Biochemist: What surface of the target does the nanobody cover?

Structural biologist: The target is a glutaredoxin domain-containing protein from Candidatus Comchoanobacteraceae, and the patch in question takes in helical faces, neighboring loops and a little of a strand. Every structure and outcome here is computed rather than measured, so binding is only ever a prediction.

Biochemist: The target sequence is MSVKIVLYSKSHCPYCVYAANLLNDLNLSFEEVKLKNDYEAIQALVERTGMRTLPQIFINDQLIGGYDDLKGLHDSGELSKMVS

The starting nanobody is QVQLQESGGGLVQPGGSLRLSCAASGLTDSIARSGWFRQAPGKEREFVAMIRWESGRTDYADSVKGRFTISRDNGKNTVYLQMDSLKPEDTAVYYCAADFFLSDNPEDPLVYDSWGQGTQVTVSS

Folding the sequences together gives this model.
């Protein structure tokens, strides 16, 4: 029944805040991983995803993308199905 | 880890030229963008120029457009700042910086993850 959501973020990232706010507004629990000064974690994330932007959002270990992707899934109703 | 080392600063007369270098070492494949900033005594650190590592896209502060050129040598992990037509107001410590993500404002020093120690540029008659 529980869903695993992970949000990769850093300080001074407005879209990271928007993503966290959306998840909180929907009462969805998530783990936030802050990437400041953890160069090995940063490199591993970029190698894993190929994305050079933040946030990067995973649902059940599947990369969803960034804030625009999360917002799109919410607006279409697909996010509700993925987390139920 | 990424380490940055600036070089090429010095004393120059108004109208002169200098070329600054910023050598990057360590996990340099993580770098998405480099920037140059400068800080005069008693002033805040201000944006000078940036370059994206993959695309080579550049941007400049208005005060240096047409006089300064940022570039990168793909075969070396080195970013350069060519400074022409130097003025006394260009006197400052120049810092290079590196950022691992492109989602933030490149002119804001707080978004950069790694910094060099700085190199002094003095423009004096």

Numbering runs sequentially along each chain, not by an antibody scheme. Substitutions are always in the binder and are made on the running best, initially this sequence. What does p.Phe101Tyr in CDR3 do?

Structural biologist: It is disfavored by the calculation. It adds a hydroxyl to the ring, but neither the start nor the variant has a reliable placement on the target, so contacts cannot explain the drop.

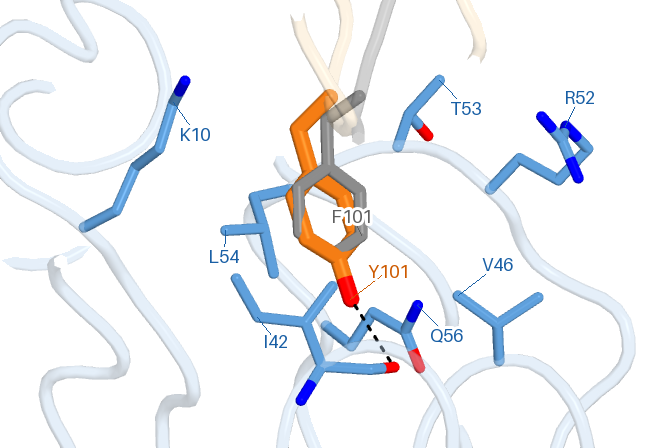
The p.Phe101Tyr site near target Ile42, Arg52 and Leu54, with the old side chain gray, the new one orange and target residues blue. Dashes in these pictures mark polar contacts in a single prediction; the text follows the consensus of the predictions, so the two can differ.

Biochemist: And p.Asp99Gly, in the same loop?

Structural biologist: The calculation sees little difference. Glycine removes a negative charge and loosens the backbone, and the binding mode stays uncertain.

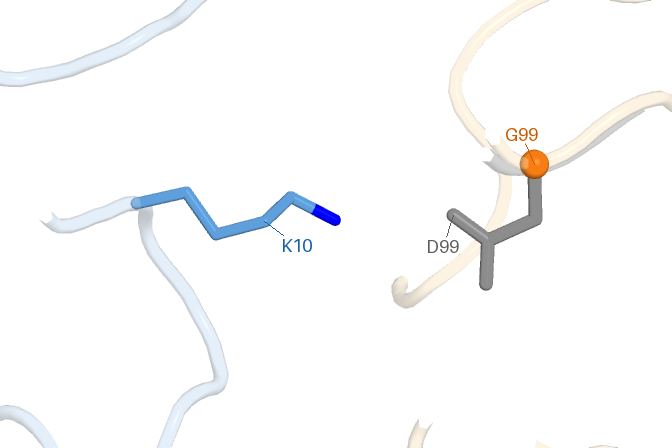
The p.Asp99Gly substitution beside target Lys10.

Biochemist: What about p.Asp113Trp, toward the end of CDR3?

Structural biologist: That comes out about level with the start. A large aromatic replaces a small acid without giving the nanobody a definite position.

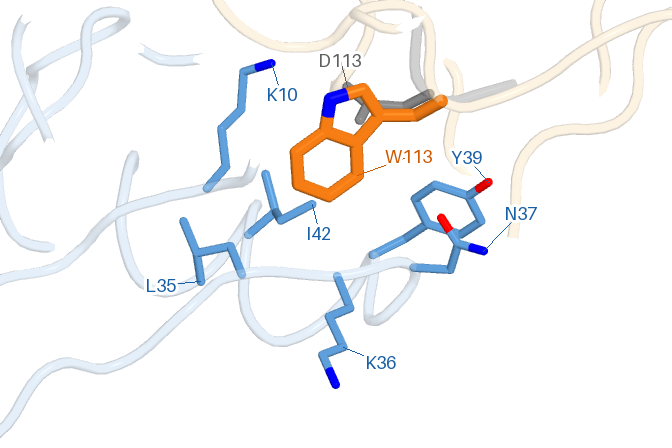
The p.Asp113Trp substitution near target Lys10, Lys36, Asn37 and Tyr39.

Biochemist: Take p.Ile31Tyr in CDR1 together with p.Phe101Trp, p.Leu102Trp and p.Val111Asp in CDR3.

Structural biologist: The calculation disfavors the set. It brings in aromatic bulk and a charge, but the placement remains unresolved and no single substitution can be blamed.

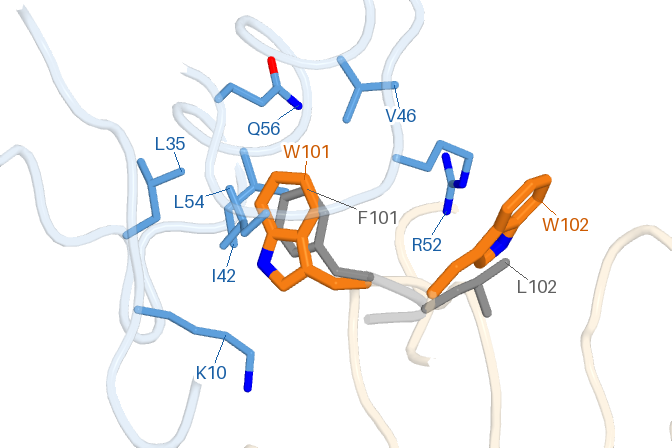
The p.Phe101Trp and p.Leu102Trp substitutions near target Leu35, Ile42, Arg52 and Leu54.

Biochemist: How does p.Asp99Ser fare?

Structural biologist: It is neither favored nor disfavored. As with glycine, losing the acid hardly registers in a design with no dependable interface.

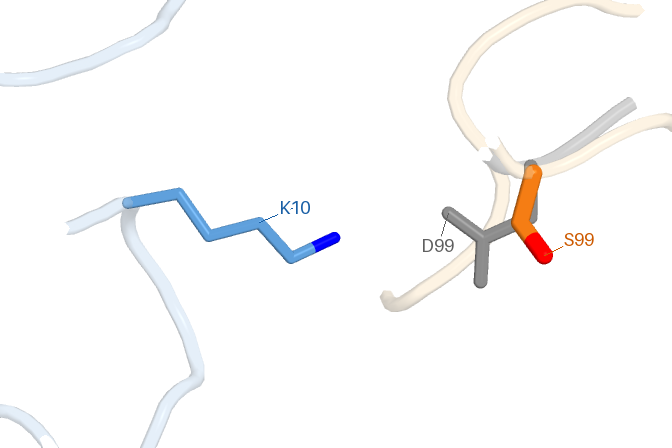
The p.Asp99Ser substitution beside target Lys10.

Biochemist: And p.Phe101Trp on its own?

Structural biologist: The result is essentially unchanged. The larger ring leaves the docking unsettled, so this says little about the room available to it.

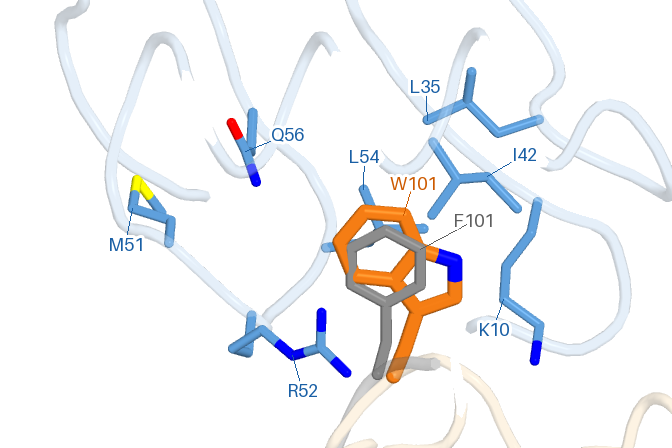
The p.Phe101Trp substitution near target Leu35, Ile42, Arg52 and Leu54.

Biochemist: In CDR1, what comes of p.Asp29Asn?

Structural biologist: The calculation is indifferent. The amide keeps the shape and drops the charge, and there are still no trustworthy contacts.

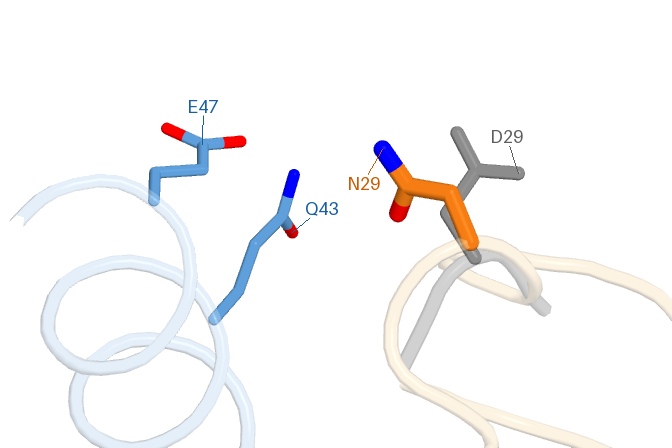
The p.Asp29Asn substitution near target Gln43 and Glu47.

Biochemist: What about p.Phe100Lys in CDR3?

Structural biologist: This variant is disfavored. A hydrophobic ring becomes a flexible, positive side chain, though without a credible complex the cause is unclear.

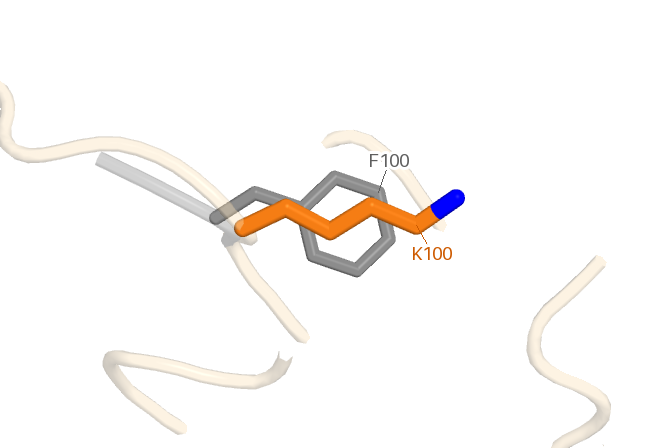
The p.Phe100Lys substitution, with the old binder laid onto the new pose and no target residue close enough to draw.

Biochemist: Suppose p.Ser30Val in CDR1 comes with p.Phe100Tyr, p.Ser103Arg and p.Asp104Pro in CDR3.

Structural biologist: Together they are disfavored by the calculation. The nanobody again lacks a clear placement, so contacts offer no explanation. The start remains the running best.

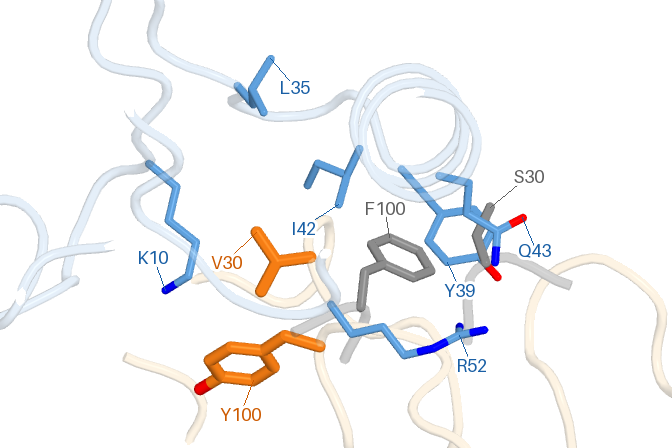
The p.Phe100Tyr and p.Ser30Val substitutions near target Tyr39, Ile42, Gln43 and Arg52.

Biochemist: And p.Asp29Tyr and p.Ser30Leu in CDR1, with p.Asp104Pro and p.Leu110Gly in CDR3?

Structural biologist: That combination is strongly favored and becomes the running best. A defined interface now appears. Binder Tyr29 hydrogen bonds to target Gln43 and Glu47. Binder Leu30 lies against Tyr39, Ile42, Gln43 and Val46 on the same target helix, while its backbone hydrogen bonds to target Arg52. In CDR3, Pro104 rests on target Tyr15 and Gly110 just grazes target His12.

Leucine plausibly gives that helix a nonpolar partner that serine could not, and tyrosine reaches farther than aspartate without bringing a negative charge toward Glu47. The credit belongs to the group, however. Pro104 also appears in the preceding, disfavored variant, so it is no guarantee by itself.

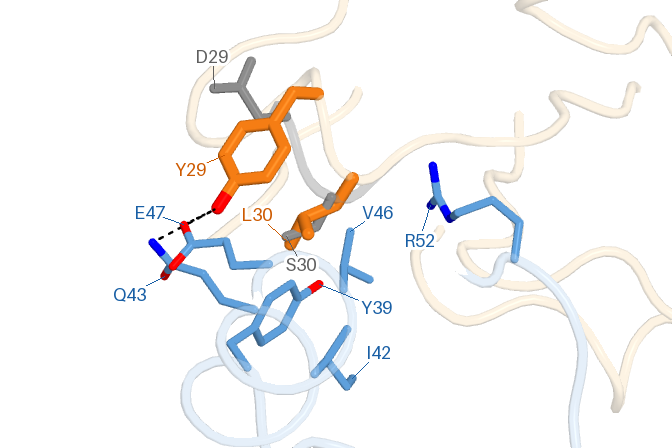
The p.Ser30Leu and p.Asp29Tyr substitutions with target Tyr39, Ile42, Gln43, Val46, Glu47 and Arg52.

Biochemist: On that background, what does p.Phe100Pro do?

Structural biologist: The calculation favors it, and it is carried forward. Binder Phe100 contacts target Tyr39 and Ile42, with a backbone hydrogen bond to target Arg52. Proline gives up Tyr39 and keeps the rest. Elsewhere, the backbone of binder Tyr29 gains a hydrogen bond to Arg52, binder Leu102 settles against that arginine, and binder Asp113 hydrogen bonds to the backbone of target Asn37. Binder Phe101 loses touch with target Thr53. My inference is that the compact, rigid ring shapes CDR3 so that its neighbors fit better.

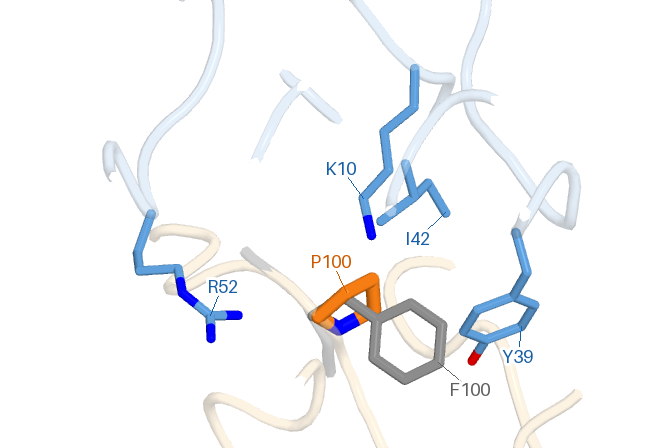
The p.Phe100Pro substitution with target Tyr39, Ile42 and Arg52.

Biochemist: Next door, what about p.Asp99His?

Structural biologist: It is heavily disfavored. Binder Asp99 forms a salt bridge with target Lys10, and with histidine the whole placement becomes unreliable. Histidine is bulkier and cannot supply the negative charge. Glycine and serine probably make no difference in the starting sequence because it has no settled interface to lose.

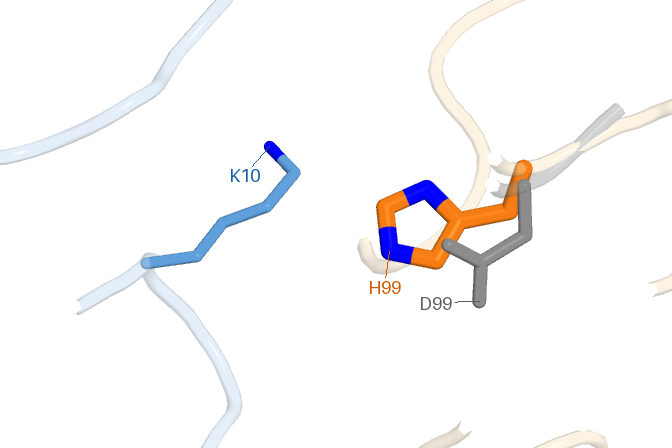
The p.Asp99His substitution beside target Lys10.

Biochemist: How about p.Arg33Thr in CDR1?

Structural biologist: This one is favored by the calculation and becomes the running best. Neither arginine nor threonine makes a lasting contact with the target, but binder Phe101 regains target Thr53. Removing a long, charged side chain may help the loops settle, though the contacts do not establish that.

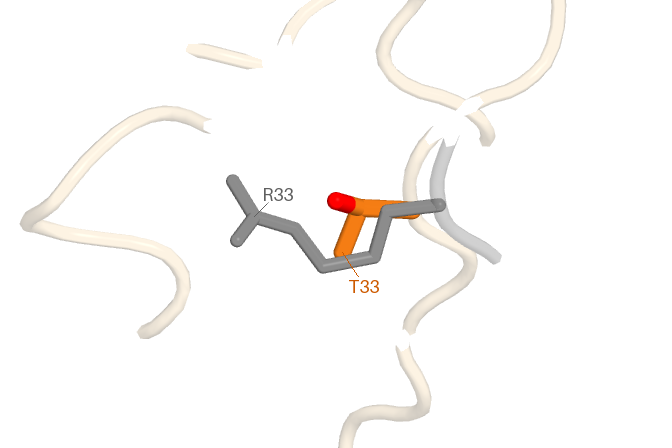
The p.Arg33Thr substitution, with no target residue close enough to draw.

Biochemist: Consider p.Leu27Val and p.Ile31Asp in CDR1, plus p.Pro104Phe and p.Asp113Leu in CDR3.

Structural biologist: The calculation disfavors them by a wide margin. Binder Asp113 has a salt bridge to target Lys10, contacts with Lys36 and Tyr39, and a hydrogen bond to the Asn37 backbone. Leucine can form neither polar link and only skims that area. Binder Tyr29 also loses its packing against target Gln43 and its bond to Glu47, and binder Leu30 leaves target Val46.

There are gains. Binder Val27 and Leu30 meet target Tyr39, binder Asp31 hydrogen bonds to it, and binder Phe101 and Ser103 engage target Lys10. Binder Phe104 keeps the contact with target Tyr15. The losses seem to outweigh all this, although no substitution is isolated. Tryptophan at 113 is neutral only in the start, which has no defined contacts at stake.

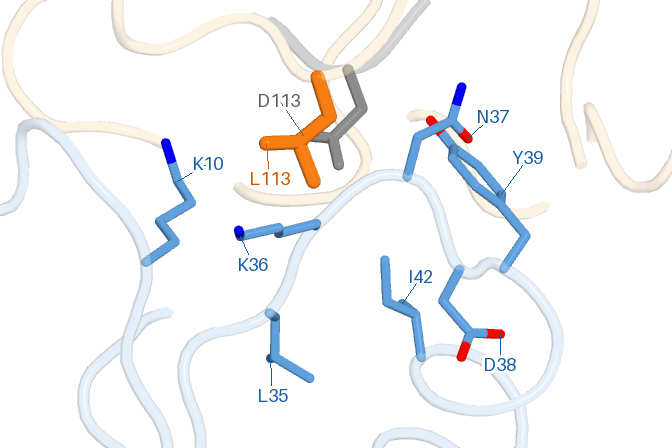
The p.Asp113Leu substitution with target Lys10, Lys36, Asn37 and Tyr39.

Biochemist: And p.Pro106Tyr, in the middle of CDR3?

Structural biologist: It makes no appreciable difference, so proline stays. Neither residue engages the target consistently, which probably explains why such different side chains are tolerated.

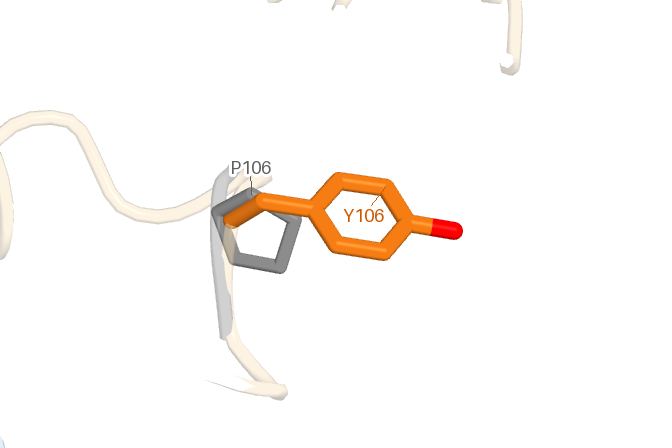
The p.Pro106Tyr substitution, with no target residue close enough to draw.

Biochemist: What happens with p.Leu27Pro in CDR1 and p.Ser103Gln, p.Val111Ile and p.Tyr112Asp in CDR3?

Structural biologist: They are sharply disfavored. Binder Val111 lies against target His12 and hydrogen bonds through its backbone to target Lys10, whereas isoleucine holds neither contact. Binder Asp112 gains a salt bridge to Lys10, but binder Asp113 loses its own, and the backbone bond of binder Gly110 switches from target Lys36 to Lys10. The new acid may be rearranging the loop around that lysine.

Binder Gln103, like serine, only brushes Lys10, and binder Tyr29 stops packing against target Gln43. New contacts from binder Pro27 and Leu30 to target Tyr39, and from binder Leu102 to target Thr53, do not compensate. The blame cannot be apportioned.

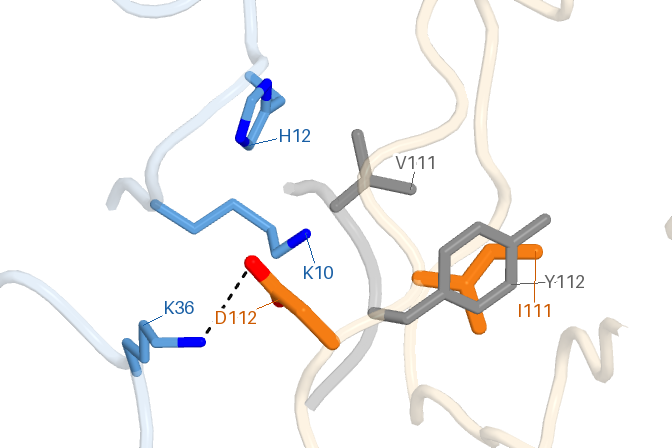
The p.Tyr112Asp and p.Val111Ile substitutions with target Lys10, His12 and Lys36.

Biochemist: What about p.Tyr112Asn alone?

Structural biologist: The calculation disfavors it strongly. Binder Tyr112 only grazes target Lys36, and asparagine has no persistent contact. Yet the nanobody shifts, and its Val2, Tyr29 and Leu30 lose their links to target Tyr39, Glu47 and Val46, respectively. I infer that the ring supports the binder's own loop arrangement, which would also fit the result for the Asp112 variant.

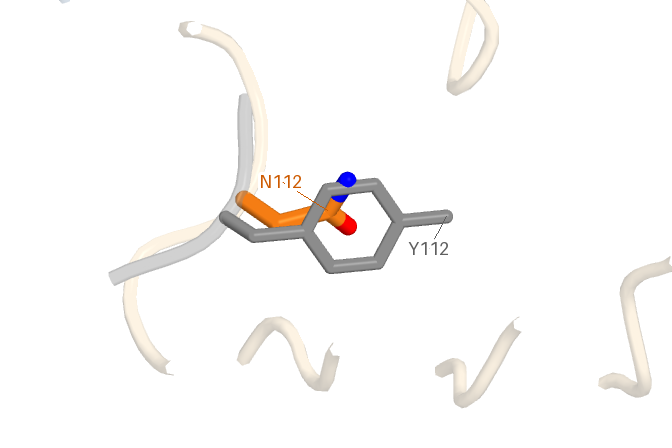
The p.Tyr112Asn substitution, with no target residue close enough to draw.

Biochemist: Take p.Leu27Met and p.Leu30Lys in CDR1, with p.Phe101Asn and p.Asp108Glu in CDR3.

Structural biologist: That variant is strongly disfavored, and it has no dependable placement. In the running best, binder Leu30 sits against target Gln43 and Val46, and binder Phe101 nestles among target Leu35, Ile42, Arg52, Thr53 and Leu54. Putting charged or polar groups on these largely nonpolar spots is a likely cause. But binder Asp108, which hydrogen bonds to target His12, is lengthened too, and the peripheral Leu27 changes, so the effects cannot be separated.

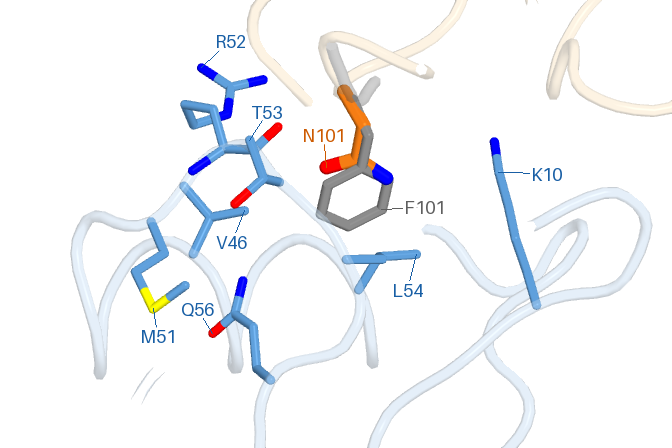
The p.Phe101Asn substitution near target Arg52, Thr53 and Leu54, with the variant laid onto the earlier design's pose.

Biochemist: And p.Phe101Tyr, this time on the current running best?

Structural biologist: It is disfavored by the calculation, and by a large amount. Tyrosine keeps target Arg52 and Leu54 but loses Leu35, Ile42 and Thr53. Binder Leu30 also slips off target Val46, while binder Leu27 gains target Tyr39. The hydroxyl probably suits this greasy site poorly and displaces the ring. That agrees with tyrosine's result in the start, while tryptophan's neutral result there, without a defined interface, says little about fit.

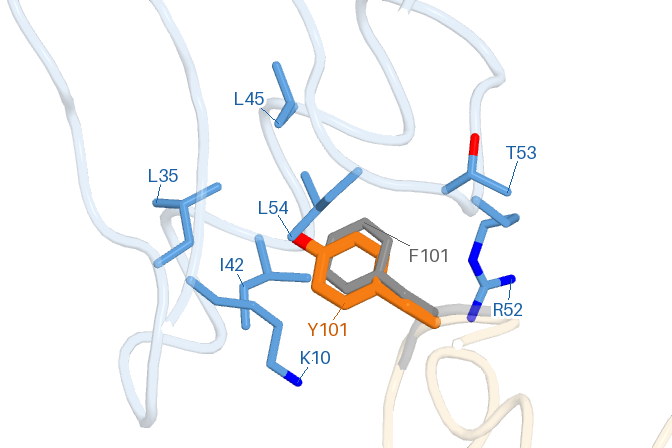
The p.Phe101Tyr substitution with target Leu35, Ile42, Arg52, Thr53 and Leu54.

Biochemist: Which design comes out best overall?

Structural biologist: The one carrying p.Asp29Tyr, p.Ser30Leu, p.Arg33Thr, p.Phe100Pro, p.Asp104Pro and p.Leu110Gly. The calculation favors it far above the start, and its predicted interface is confident.

Its sequence is QVQLQESGGGLVQPGGSLRLSCAASGLTYLIATSGWFRQAPGKEREFVAMIRWESGRTDYADSVKGRFTISRDNGKNTVYLQMDSLKPEDTAVYYCAADPFLSPNPEDPGVYDSWGQGTQVTVSS

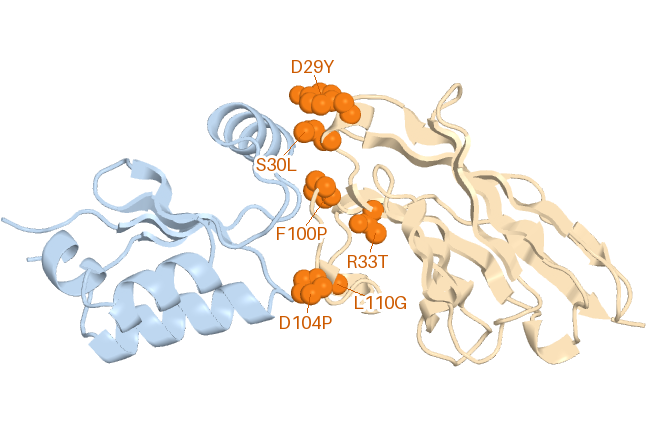
The whole final complex, with the target pale blue, the binder pale orange and the side chains that differ from the start as orange spheres.

Biochemist: So what does this target want from a binder?

Structural biologist: The predictions favor nonpolar packing flanked by well-placed polar groups. On the binder, that means phenylalanine at 101 against target Leu35, Ile42 and Leu54, leucine at 30 against target Val46, and tyrosine at 29 bonding to target Gln43 and Glu47. Proline suits 100, and the backbones of binder residues 30, 100 and 102 all hydrogen bond to target Arg52.

The favored design also has aspartates at 99 and 113 for target Lys10. Its Asn105, Asp108 and Val111 gather around target His12, its Pro104 meets target Tyr15, and its Gly110 backbone bonds to target Lys36. Several of these are judged only in groups or never varied. With little or no direct contact, tyrosine is preferred at 112 and threonine over arginine at 33, while 106 tolerates tyrosine.

The predictions argue against a hydroxyl on the ring at 101, histidine at 99 and a small polar residue at 112. Less certainly, they argue against lysine at 30 and leucine at 113, and against adding contacts at the expense of those that already hold the interface together.